The starting design is a nanobody set against the helices of a TraR/DksA C4-type zinc finger protein from Gammaproteobacteria. All structures and binding effects described here are computed predictions, not laboratory measurements.

Target: MPFQEYKRRLIQRKMELERQQVSLQQDLSKEHSHDFAEQAQERENDDVLTSLKHHAEAELAEINQALLRMEQGVYAQCTRCGAKINPARLEALPATAFCVNCSH

Starting design: QLQLVESGGGLVQAGGSMRLSCAASGSISGFSMGWHRQAPGKQRELVAAITFGLAGYDDSVKGRFTISRDNTKNTVYLQMNSLKVEDTAVYYCARSEVFSGGYDYWGQGTQVTVSS

Folding the sequences together gives this model.
């Protein structure tokens, strides 16, 4: 199957991101110190963890949408214009929903 | 509220097999389902997940564990073969929205103990 390797890569990346999400959620749930100086550092750390969580969520959404397009039989079809997405582009960006002309 | 109840855990000898079940009180159709585990003193980790019938596995269990689902019975399964002592943990079933991150419903867990 020409898309079986891309599917494997997407599922593996999805598992990695989901494992990261579980770890980040556990870290964000930790209690904070009552010391004002430590609270400032803990707040900076929480901001970094929240940003990492948001980036992972965005990538997971993109992957899940690509897996859905595979289930629907339209994986290689640009969702904006309907044109075939170039195979070399899918090799580089397995989760892309757009051909080169629509990617902006 | 959706409830997830795991069953099938227990004591098993290394090299043995065990099947876990996760019964949901409501529909799991259209959701991603995952099995996580937590060994004493360790963080909870995702070991297997299934989305639209597409299964993914952590490298530590790949080839030994199989996740499956029966949407008509609102049940998720984890078949565990060639069990190792390091597979000893509390196993949790969880549900996630397909188009969002994070698991939003969790079961109470079932203990799996693998003896040498």

Numbering runs sequentially along each chain, not by an antibody scheme. In the binder's framework, Q43, R44, E45 and L46 lie along the target stretch from M15 to D27. In CDR2, F52 rests on target L68 and E71, L54 meets target K7 and I11, and D58 pairs with target R19. CDR3 reaches target E18, N64, Q65 and L68. Each design edits the template, meaning the best binder so far, and is compared with it.

What does T51Q/D58W do, given that T51 only grazes target K14 and N64 while D58 forms a salt bridge with target R19?

Result: Predicted affinity is lower, and the binder cannot be placed reliably. Losing the charge pair is a plausible cause, but the two edits are not separated. The starting design remains the template.

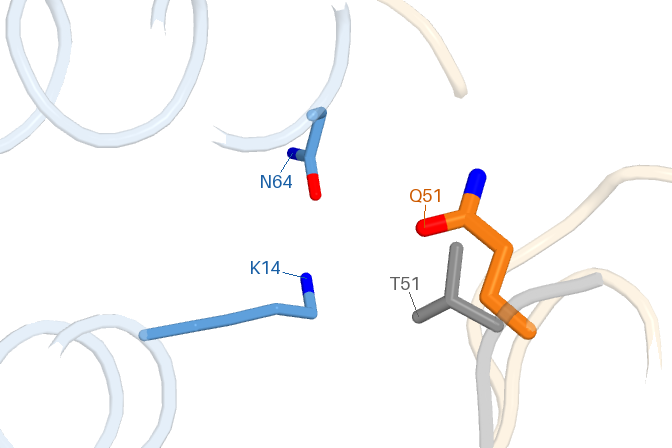
T51Q overlaid on the template's pose near target K14 and N64, with the old side chain gray, the new one orange and target residues blue. Dashes in these pictures mark polar contacts in a single prediction; the text counts only contacts that most of the models share.

What about A49M/G101P, where A49 brushes target M15 and E18, and G101 in CDR3 skims target Q21, E57 and L60?

Result: This design is predicted to bind far more tightly and becomes the template. M49 packs against target I11, K14 and M15, and P101 against target E57. T51 also gains a hydrogen bond to target K14, and F99 a contact with target N64. Methionine may fill space while proline stiffens the loop, though this design cannot apportion the credit.

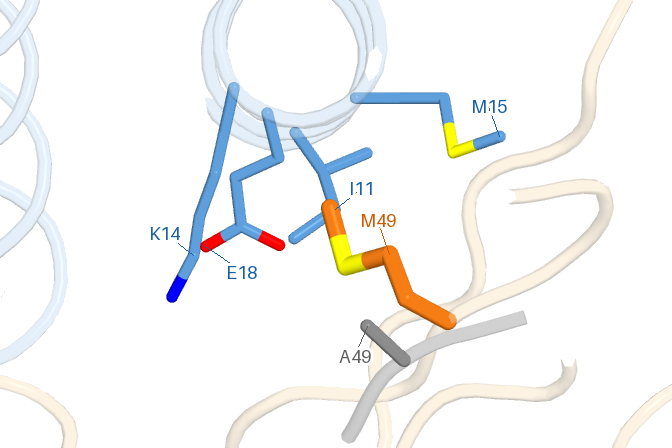
A49M with target I11, K14, M15 and E18.

How does F52K fare, replacing a ring that now lies against target L67, L68 and E71?

Result: It is predicted to destabilize the complex greatly, and no dependable pose emerges. Lysine could in principle pair with the glutamate, but its charge probably suits the two leucines poorly.

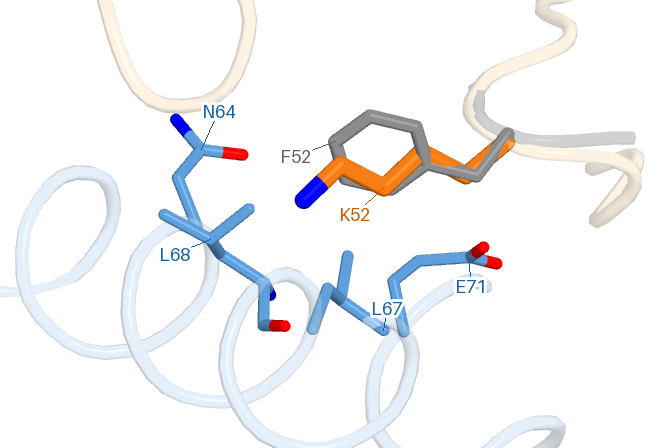
F52K overlaid on the template's pose beside target N64, L67, L68 and E71.

What follows from T51V, which swaps a hydroxyl for a methyl in the residue hydrogen-bonded to target K14?

Result: The design is predicted to bind more weakly. V51 leans on target I11 instead, a nonpolar contact that apparently does not repay the lost bond.

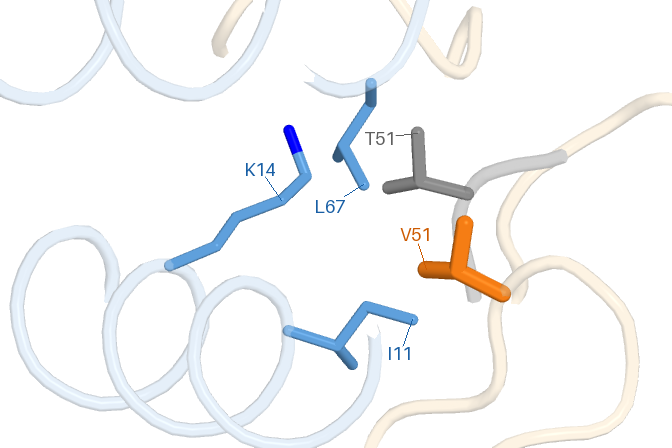
T51V with target I11, K14 and L67.

What does F52Y/A55V do in CDR2, where F52 covers target L67, L68 and E71, and A55 just reaches target I11?

Result: Predicted affinity is much lower. Y52 keeps target L68 and E71 but loses L67, V55 still scarcely meets target I11, and T51 loses its bond to target K14. The added hydroxyl may shift the ring, or the branched valine may distort the loop.

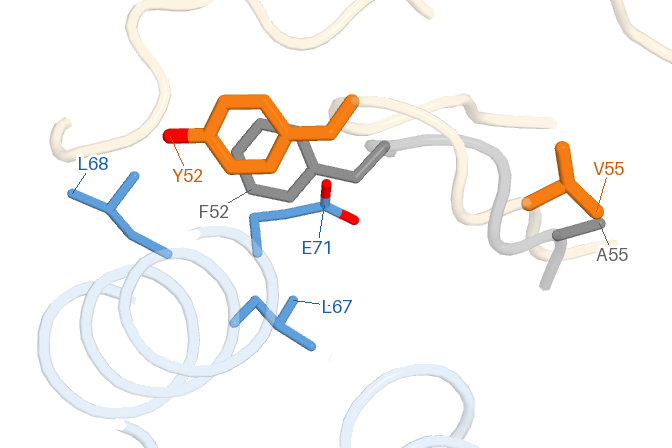
F52Y/A55V with target L67, L68 and E71.

How about A55P/F99M, with A55 at the fringe of target I11 and F99 resting on target N64, Q65 and L68?

Result: The pair is predicted to boost binding, and both edits enter the template. P55 remains marginal to target I11, while M99 holds target N64 and Q65 but not L68. The contacts do not explain the gain; proline might favor a suitable loop shape.

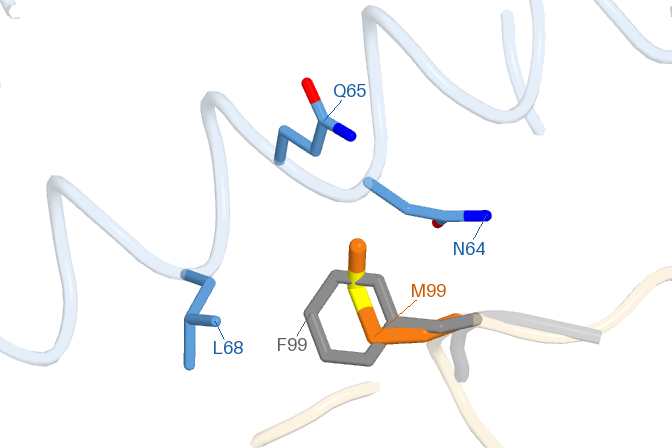
F99M with target N64, Q65 and L68.

What happens when M49A trims the side chain lying on target I11, K14 and M15?

Result: Predicted affinity is about the same, and the template keeps M49. A49 only skirts target M15 and E18, and contacts shuffle elsewhere: L54, for example, trades target I11 for L67, and the P101 backbone bonds to target Q21. Methionine appears dispensable here, which points to G101P as the likelier source of the earlier gain.

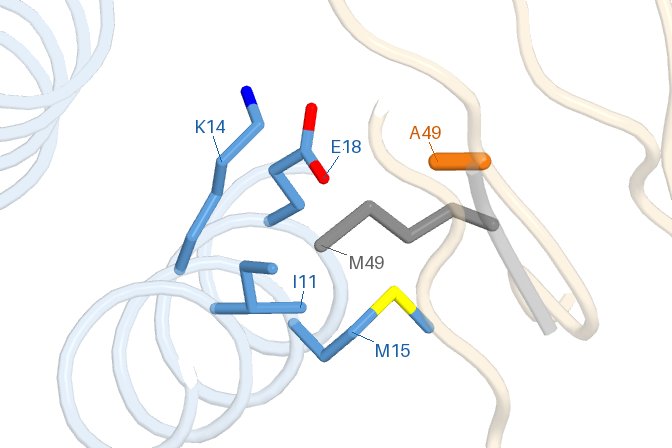
M49A with target I11, K14, M15 and E18.

What comes of M49Y/Y103K, when M49 sits on that same patch and Y103 both packs against and hydrogen-bonds to target E18?

Result: The design is predicted to bind far more weakly, and its placement is uncertain. Tyrosine may crowd position 49, or lysine may be a poor substitute for the ring at 103, despite a charge that complements the glutamate.

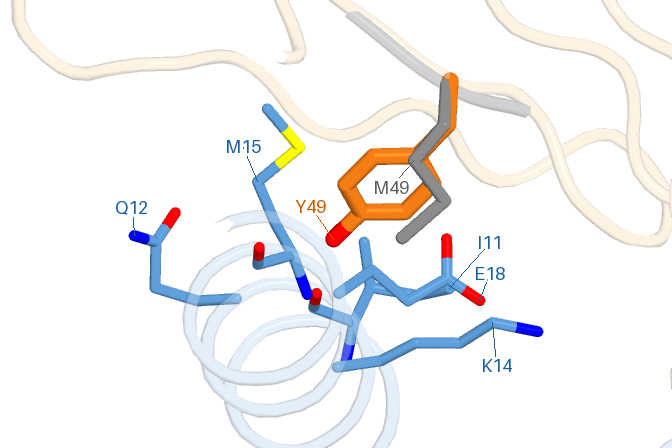
M49Y overlaid on the template's pose among target I11, Q12, K14, M15 and E18.

What does P101G do, restoring glycine where proline meets target E57?

Result: It is predicted to diminish binding sharply. G101 makes only glancing contact with target E18 and N64, and M99 comes away from target N64. This single edit supports an important role for proline, probably in restraining CDR3, since glycine allows many more backbone shapes.

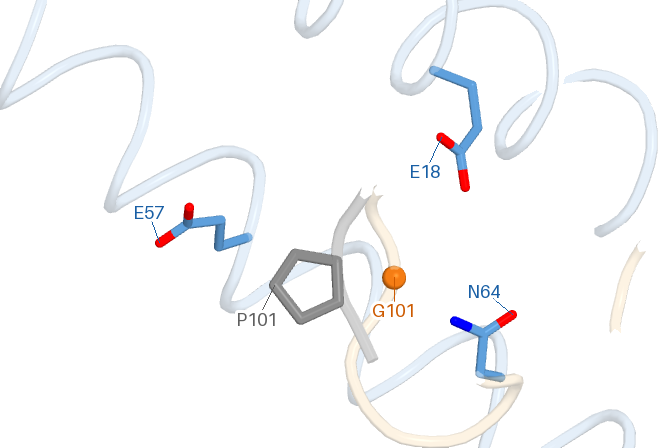
P101G with target E18, E57 and N64.

How does G56L fare, adding a nonpolar side chain where CDR2 lightly touches target I11 and M15?

Result: Predicted affinity is far lower, with no reliable bound arrangement. Although these neighbors are nonpolar, there may be no room for leucine, or the backbone may need glycine's freedom.

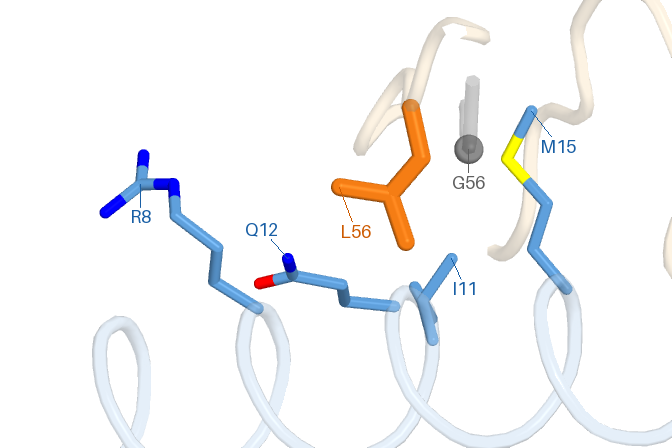
G56L with target R8, I11, Q12 and M15.

What about M49T/P101V, changing both the methionine on target I11, K14 and M15 and the proline on target E57?

Result: The pair is predicted to destabilize the complex severely. T49 retains only target M15, while V101 meets target E57 and L60. Farther off, Q43 and R44 lose their hydrogen bonds to target S23, D27 and Q26. Since alanine is tolerated at 49, removing proline is the likelier cause.

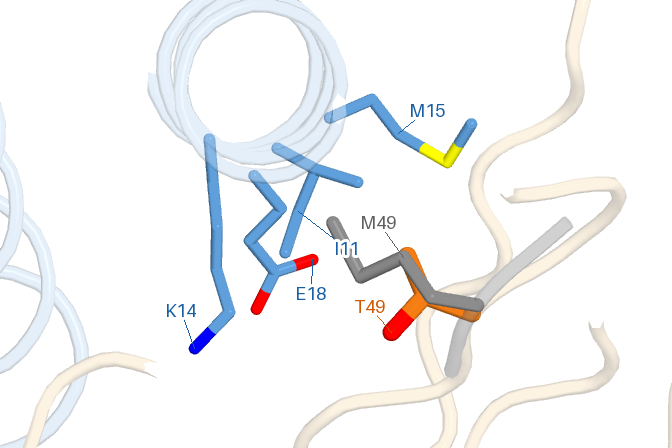
M49T with target I11, K14, M15 and E18.

What is the effect of Y103N, which puts a short amide in place of the ring bonded to target E18?

Result: The design is predicted to bind more weakly. N103 has no lasting target contact. M49 loses target I11, and T51 merely packs against target K14, although M99 gains target L68. Asparagine can form hydrogen bonds but is probably too short to reach the glutamate.

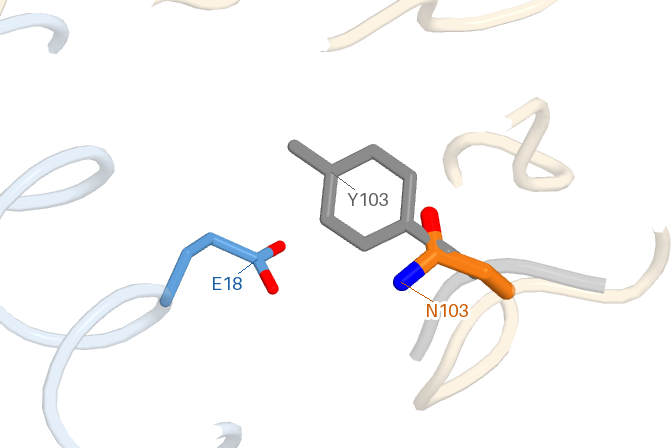
Y103N with target E18.

What does D58G do, removing the side chain that lies against target R19 and pairs with its charge?

Result: Predicted affinity is much lower. G58 hardly reaches target M15 and R19, and T51 loses its bond to target K14. The salt bridge seems important, though glycine may also loosen CDR2.

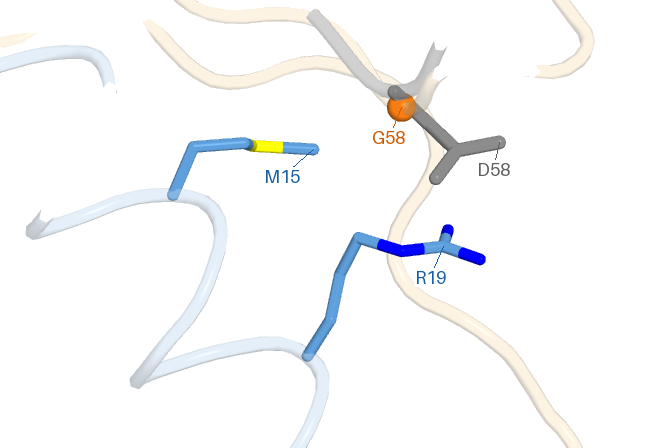
D58G with target M15 and R19.

How does P101K fare, placing a positive charge where proline touches the negative target E57?

Result: It is predicted to diminish binding. K101 packs against target E57 but forms no salt bridge, so the loop presumably gives up rigidity for little in return.

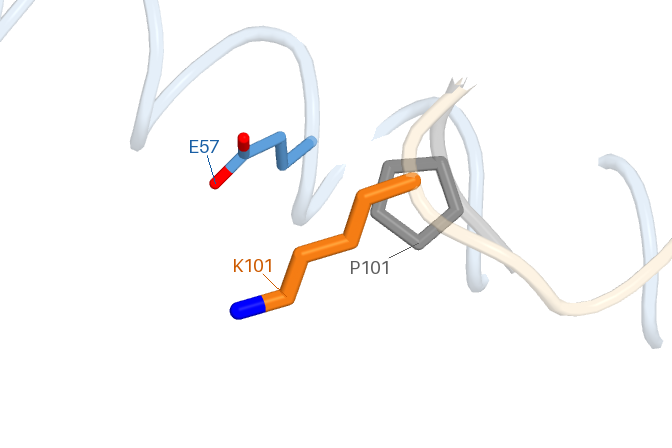
P101K with target E57.

And P101H, which exchanges the proline on target E57 for an aromatic ring?

Result: This design is also predicted to bind more weakly. H101 keeps the contact with target E57, suggesting again that proline's backbone constraint matters beyond the contact itself.

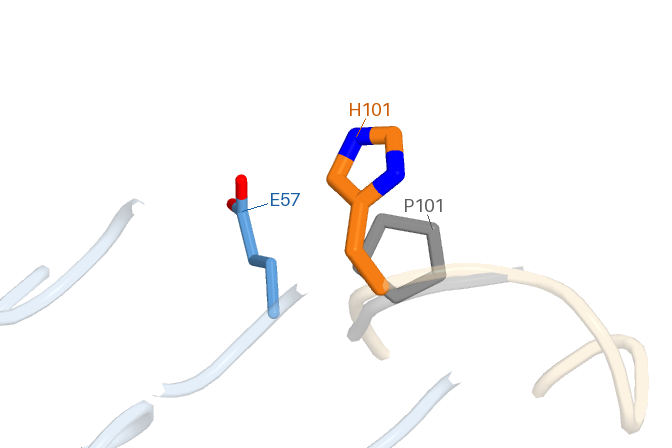
P101H with target E57.

What follows from V98Q, given that V98 packs against target N64 and hydrogen-bonds to it through the backbone?

Result: Predicted affinity is essentially unchanged, and the template stays as it is. Q98 makes no persistent target contact, but S32 in CDR1 gains a hydrogen bond to target K14, which may offset the loss.

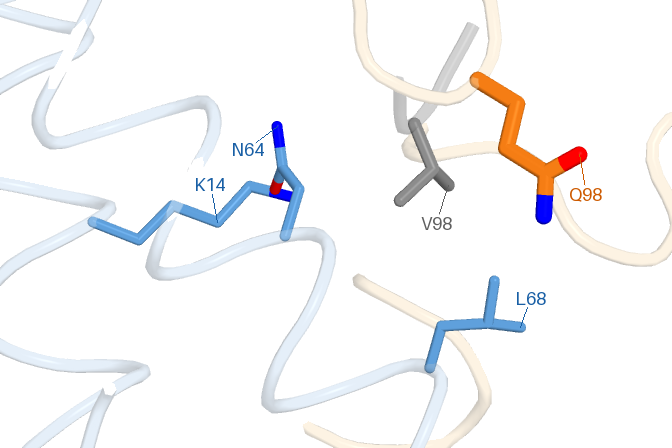
V98Q with target K14, N64 and L68.

What does V98L do, lengthening the nonpolar side chain that rests on target N64?

Result: It is predicted to stabilize the complex and joins the template. L98 keeps both the packing and the backbone bond with target N64, and S32 bonds to target K14. The advantage over glutamine likely comes from adding that bond while preserving the existing contacts.

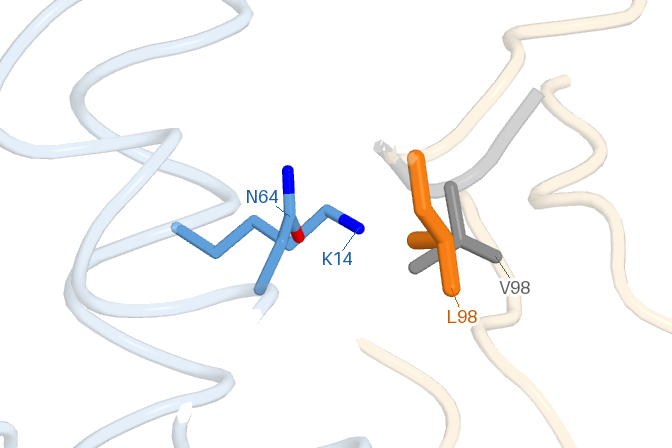
V98L with target K14 and N64.

The best design of the series carries A49M/A55P/V98L/F99M/G101P. It is predicted to bind far more tightly than the starting design, with a confidently modelled interface.

Final design: QLQLVESGGGLVQAGGSMRLSCAASGSISGFSMGWHRQAPGKQRELVAMITFGLPGYDDSVKGRFTISRDNTKNTVYLQMNSLKVEDTAVYYCARSELMSPGYDYWGQGTQVTVSS

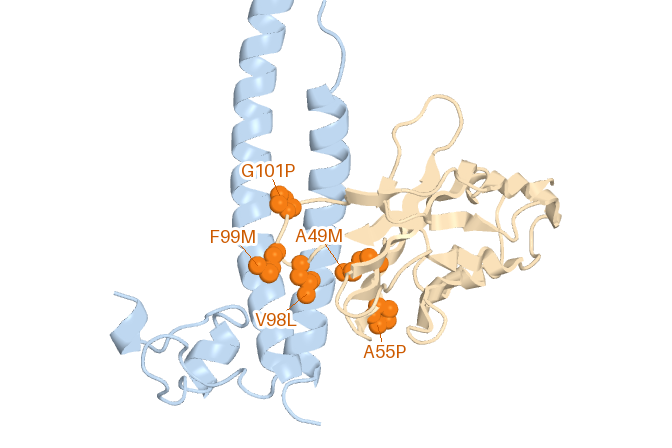
The whole final complex, with the target pale blue, the binder pale orange and the side chains that differ from the start as orange spheres.

Against this target, the predictions favor a framework that follows the helix: Q43 and the R44 backbone bonding to target S23, D27 and Q26, L46 on target M15, E18 and R19, and acidic E45 pairing with target R19. In CDR2 they favor aspartate at 58 for that same arginine, phenylalanine at 52 for target L67 and L68, and threonine at 51 for target K14, with L54 covering target K7 and I11. In CDR3 they favor leucine at 98 on target N64, proline at 101 beside target E57, and tyrosine at 103 reaching target E18. Binder position 49 accepts methionine or alanine, and P55 and M99 are supported only as a pair. The predictions argue against lysine at 52, bulk at 56, removing the acid at 58, shortening 103, or replacing the proline at 101.